The target is Cys-tRNA(Pro)/Cys-tRNA(Cys) deacylase: MSRTTVATLALAKAGIAFSACPYDYDPDAPRIGLQAAEALGRSPDQVFKTLMAEVDGKPVCVVVPSDREVSMKKLAAAFGGKSAQMMKPADAERLTGFKVGGISPFGQRRTVPTAMDETAELFEELLINGGQRGLLVGLKPADAVRAAQMRLVDLVA

Our starting nanobody, numbered sequentially along its chain, is: EVQVVESGGGLVQPGGSLRLSCAASGFSSTFSIGPMGWYRQAPGNQHERVAIITSGGSTNYPDSVKGRFTISRDNAKNTGYLQMNSLKSEDTAVYYCATLLRRGPSGAYVYWGQGTQVTVSS

Here is the predicted structure of the unmutated complex.
Amino acid sequence: MSRTTVATLALAKAGIAFSACPYDYDPDAPRIGLQAAEALGRSPDQVFKTLMAEVDGKPVCVVVPSDREVSMKKLAAAFGGKSAQMMKPADAERLTGFKVGGISPFGQRRTVPTAMDETAELFEELLINGGQRGLLVGLKPADAVRAAQMRLVDLVA
Amino acid sequence: EVQVVESGGGLVQPGGSLRLSCAASGFSSTFSIGPMGWYRQAPGNQHERVAIITSGGSTNYPDSVKGRFTISRDNAKNTGYLQMNSLKSEDTAVYYCATLLRRGPSGAYVYWGQGTQVTVSS
């Protein structure tokens, strides 16, 4: 499996240190969002999932712990909007250039406003999708913020 | 000078309860308090995260303490709490509080307390 993706290239181009964390992706896992944490022996609150949503019809990227759900109310407020909803999978893939299960906040086809859950800064290292199924990247929270110009805010239910 | 101080540790029998406090002080009104976490370390073990609370009050716990421990916060007092119920001997550890303080759009600083000992023994 190649560990080079558009996401890892974007991180490298930005001069950001990261580690490649491959794992055996199972599309039939009962808790798909939690399988990476289990496979890598990491806490699920340190492994962040990347989701695409819309706030008042405008696309945004949302990065939250894999064991939490996004609050649509908090997400809308984070971008000054009134309503938020999850993006349909096909639209997310078209917008980002990634496949569902491998969406990364780094190196997306189009740059969109990005928010990450504020608890990220309590960790020395985060695991975030590396731009393909079965690949995470490990990096410092400050570096992730810088790489995708993330805003940090309370996003979880 | 920013200080984070834990209190409320002590000796308790199995099945008992303790309430830990984490008070943050020594910072100007240009700071705001972000998420808080409680961690513990028993001798010979690495740190284990036992509770996180967001600035908006959402909480997260590992399975080892879920249902027994409750993190809360009082933002007016800049203080967080860990209510520990149904304590077991394996909960014996030094408990540490970590508090994130924000200053401006890019300033985020994590402060740790010195720790408070919790001992669960008959």

Every structure and binding outcome here is a computer prediction, with nothing measured at the bench.

We begin with P35→W + N60→H in the nanobody, and computed binding goes down sharply. Originally, P35 in CDR1 rests against the target's helical residues E118, T119 and L122, while N60 in CDR2 hydrogen-bonds to target D67. The mutant cannot be placed reliably. Tryptophan may be too bulky, but either change could be responsible.

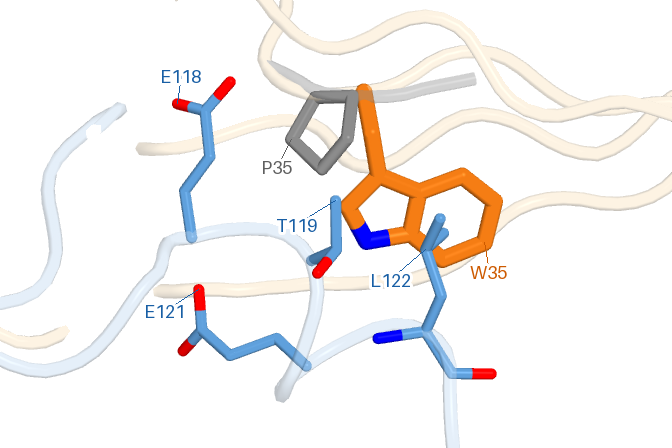
P35→W laid onto the earlier pose, with the old side chain gray, the new one orange, and target E118, T119, E121 and L122 blue. Throughout, dashed lines are the polar contacts of just the one model drawn; a bond that most other predictions lack is treated as absent in the text.

Back on the starting design, G56→K + L100→Y is a far poorer predicted binder. Beforehand, the G56 backbone hydrogen-bonds to target D154, and L100 in CDR3 leans on target E121. Afterward no convincing arrangement emerges, so crowding is only a guess.

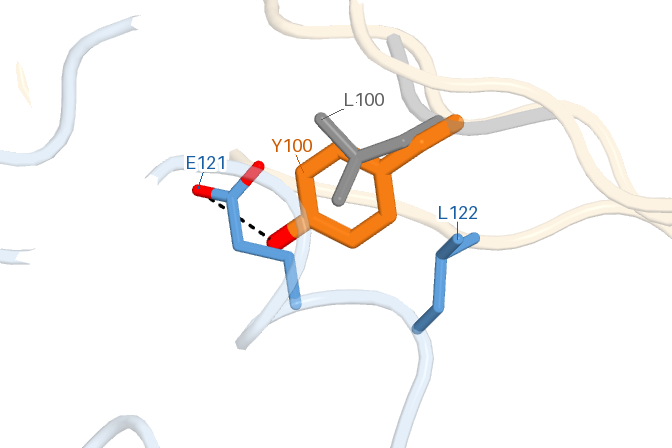
L100→Y beside target E121 and L122.

G34→K + T59→A is expected to help, and it becomes the current lead. A59 keeps the backbone hydrogen bond to target R68, which needs no threonine side chain. K34 grazes target E118, where glycine had no stable contact. A positive charge may suit this acidic patch, though we cannot separate the two changes.

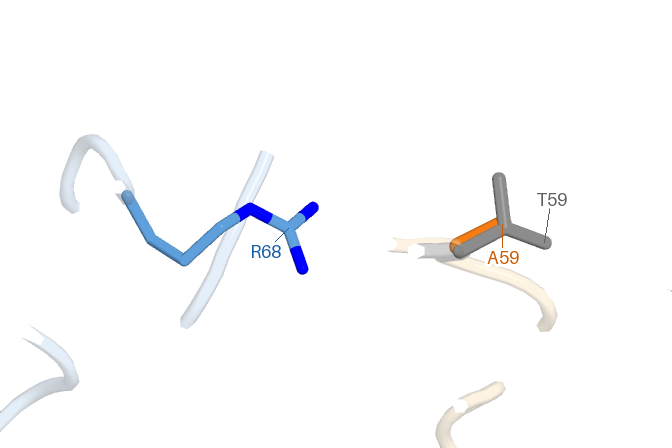
T59→A beside target R68.

Adding L100→A + A108→G sends computed binding up substantially, and we keep both. In CDR3, A100 still sits against target E121, and position 108 still only brushes it. Elsewhere, binder Y39 gains a hydrogen bond to the backbone of target L122, and binder T54 and R102 settle against target E118 and E121, respectively. Smaller side chains may let the nanobody fit closer to the helix.

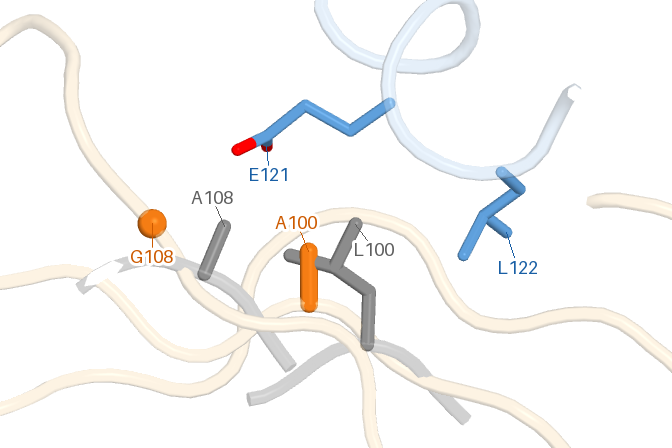
L100→A + A108→G near target E121 and L122.

In CDR2, I52→Y + S58→P is expected to hurt badly. Tyrosine retains isoleucine's contacts with target T119, L122 and F123 and adds a hydrogen bond to target D45. Proline, however, gives up serine's bonds to target K74 and the V156 backbone, and that loss may outweigh the gain.

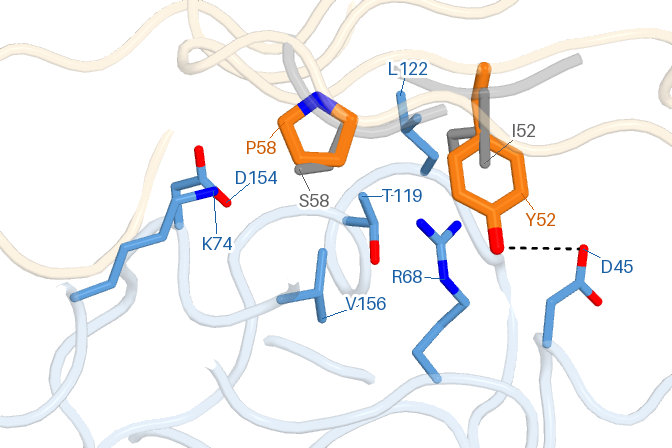
I52→Y + S58→P among target D45, K74, L122 and V156.

With P105→G + G107→I, computed binding holds level, so the current lead stands. Position 105 keeps its backbone bond to target L152 but loses proline's contact with target R151. I107 reaches target E121, P141, A142 and L152, where glycine made no lasting contact. Perhaps gain and loss cancel.

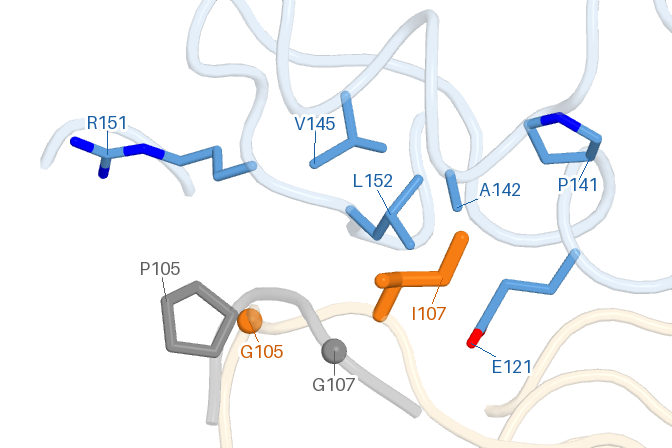
P105→G + G107→I near target P141, A142, R151 and L152.

P35→A + A98→P also leaves predicted binding about the same and is set aside. Alanine covers the same target residues as proline, E118, T119 and L122, and position 98 hardly reaches target L122 either way. Position 35 apparently can do without the ring.

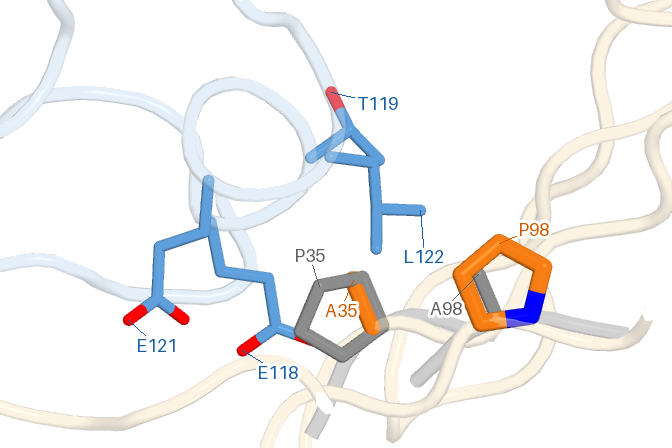
P35→A + A98→P facing target E118, T119 and L122.

The mutant G57→A + G108→R is expected to be a weaker binder. Position 57 stays at the fringe of target D154. R108 presses on target E121 without forming a salt bridge, while binder R102 loses its packing there and binder P105 loses its bond to target L152. The long arginine may displace CDR3.

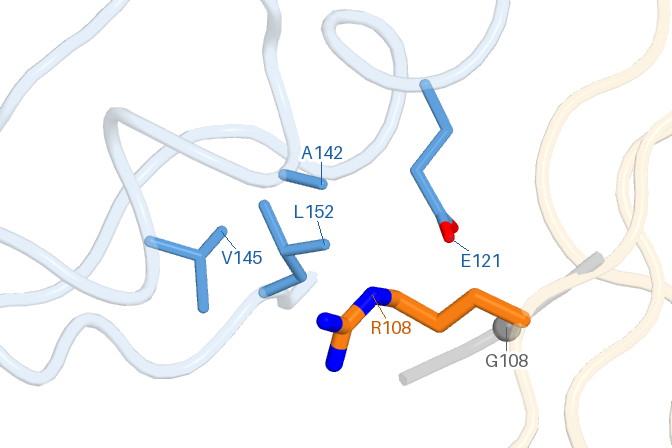
G108→R near target E121, A142 and L152.

Now take L101→I + P105→G + G107→I. Computed binding goes up, making this the current lead. G105 keeps the backbone bond to target L152, I107 nestles against nonpolar target P141, A142 and L152, and the binder's G108 backbone gains a bond to target E121. Only L101→I distinguishes this mutant from the earlier neutral pair, yet neither residue at 101 holds a contact with the target. The contacts don't explain its contribution.

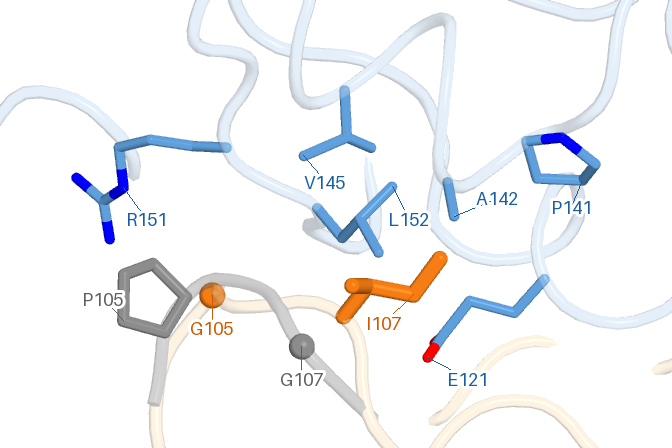
P105→G + G107→I beside target P141, A142, R151 and L152.

T54→H + S55→N + G104→V gives a much poorer predicted binder. Histidine trades threonine's hydrogen bond to target D154 for one to D117, and N55 lacks serine's side-chain bond to target E118. Position 104 stays off the target. Binder S58 also loses its bonds to target K74, V156 and A157, suggesting that larger residues disturb the fit of CDR2.

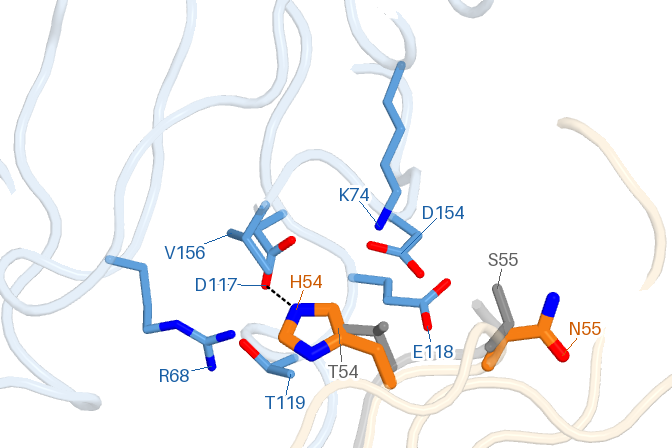
T54→H + S55→N among target D117, E118 and D154.

N60→S + G105→A makes little difference to computed binding and is not kept. Serine loses asparagine's hydrogen bond to target D67, while A105 adds contact with target R151 and preserves the backbone bond to L152. These effects may be small, or they may offset each other.

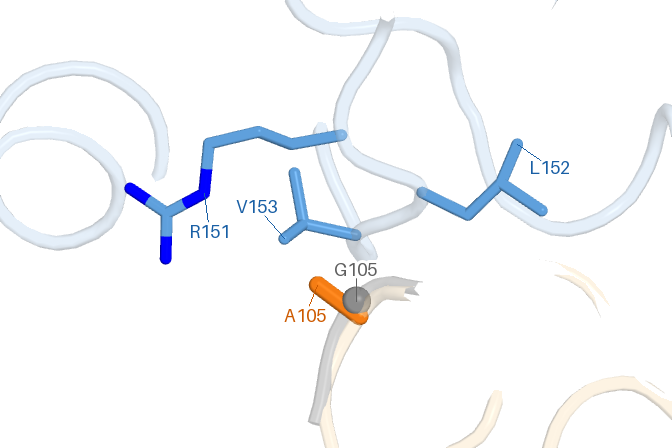
G105→A beside target R151, L152 and V153.

With G37→I + S58→L + I107→D, computed binding goes down. I37 makes fuller contact with target L122, but L58 replaces serine's hydrogen bonds with simple packing, and D107 leaves the nonpolar patch that isoleucine covered. Binder T54 also lets go of target E118 and D154. Any of these losses could matter.

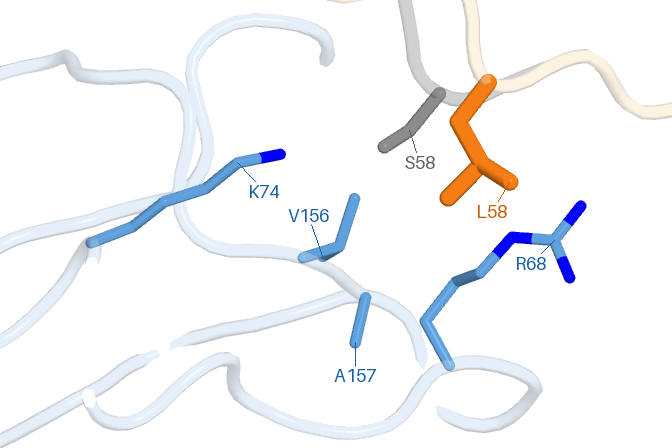
S58→L among target R68, K74, V156 and A157.

K34→G + R102→L is expected to hurt. R102 forms salt bridges with target E118 and E121, whereas leucine merely skims E121. Position 34 is marginal before and after. Both changes remove positive charge facing an acidic helix, and the lost salt bridges seem the likelier cause.

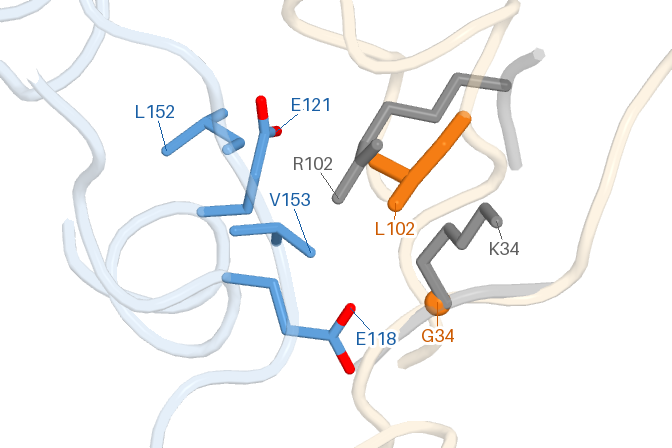
K34→G + R102→L near target E118, E121 and L152.

For I107→R + V110→I, we expect a weaker binder. I110 leans more fully on target E121, but R107 keeps only target A142 from isoleucine's patch. The backbone bonds from binder G105 to target L152 and from binder G108 to target E121 also disappear. As with aspartate, a charged side chain seems ill suited to this spot.

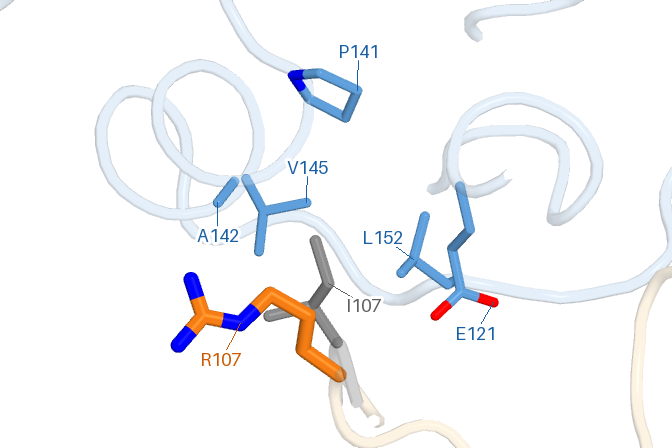
I107→R facing target P141, A142 and L152.

P35→Y + A100→N takes computed binding down steeply. The compact P35 and A100 both lie against the target helix around E118 to L122, and the mutant has no dependable placement. This echoes the earlier aromatic changes at these positions, although none was made alone.

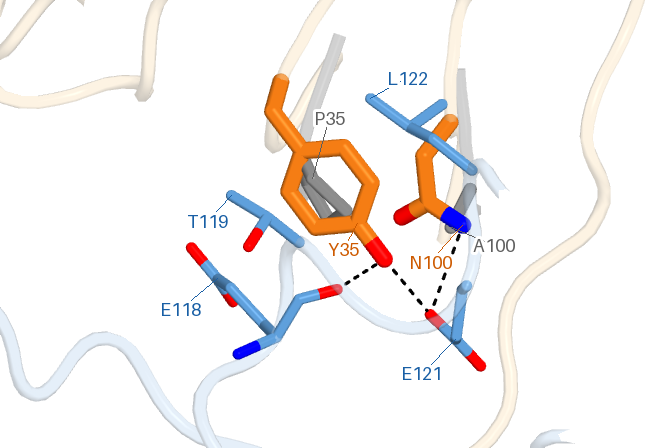
P35→Y + A100→N near target E118, T119, E121 and L122.

A100→S + G105→A is predicted to bind about as well as the current lead, which stays. Serine keeps alanine's contact with target E121 and adds a hydrogen bond, and A105 again meets target R151. Extra contacts need not pay, perhaps because a new hydrogen bond replaces one to water.

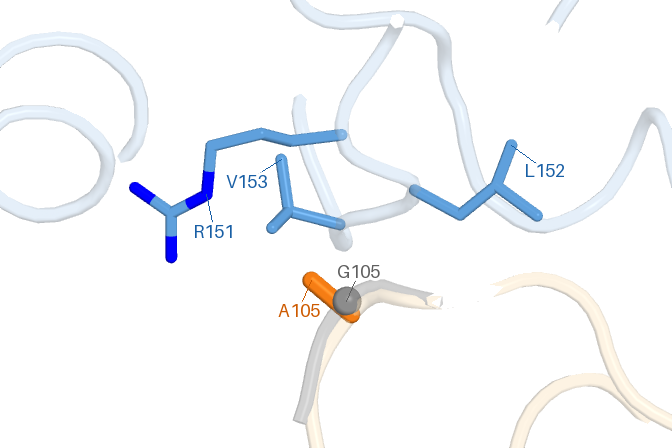
G105→A alongside target R151, L152 and V153.

P35→S + N60→D + I107→S is a poorer predicted binder. S35 keeps proline's contacts and adds a bond to the backbone of target E118. But D60 puts a negative charge beside target D67, where asparagine offered a hydrogen bond, and S107 loses the nonpolar patch. Repulsion and lost packing are both plausible causes.

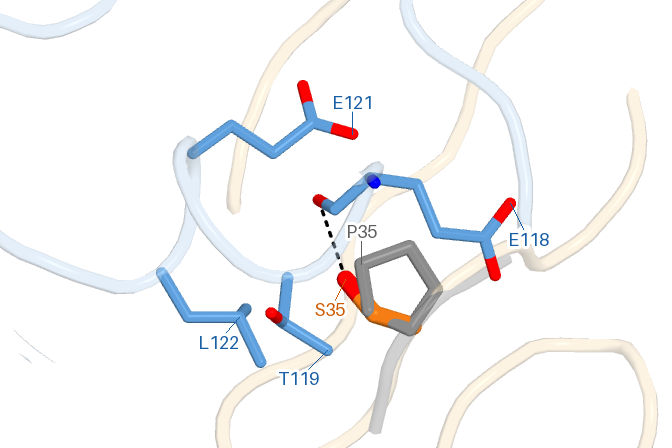
P35→S against target E118, T119 and L122.

The best design overall therefore carries G34→K + T59→A + L100→A + L101→I + P105→G + G107→I + A108→G. Its interface is confidently modelled, and it is expected to be a much stronger binder than the start.

Its sequence is: EVQVVESGGGLVQPGGSLRLSCAASGFSSTFSIKPMGWYRQAPGNQHERVAIITSGGSANYPDSVKGRFTISRDNAKNTGYLQMNSLKSEDTAVYYCATAIRRGGSIGYVYWGQGTQVTVSS

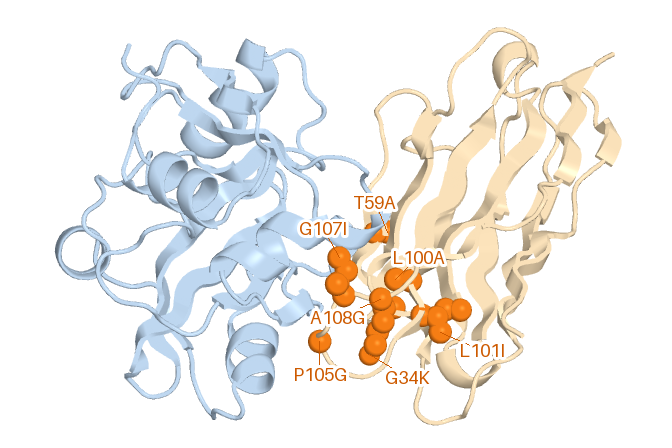
The whole final complex, with the target pale blue, the binder pale orange, and side chains that differ from the start as orange spheres.

So what does this target want? Since the changes come in groups, the preferences at single positions are inferences. Against the target's acidic helix, the predictions favor compact binder residues: proline or alanine at 35, alanine or serine at 100, and glycine at 108. Beside them, binder R102 pairs with target E118 and E121, and binder I52 covers target T119 and L122.

In CDR2, they favor small hydroxyl side chains, with T54, S55 and S58 bonding to target D154, E118 and K74, respectively. Binder positions 56, 59 and 105 bond through their backbones, and framework R49, never varied, forms a salt bridge with target D45. In CDR3, the favored combination is I101, a small residue at 105, and a hydrophobic I107 on target P141, A142 and L152.

The predictions argue against bulk at binder positions 35, 100 and 108, against losing the CDR2 hydroxyls or the charge at 102, against a charged or small polar residue at 107, and against an acid at 60 facing target D67.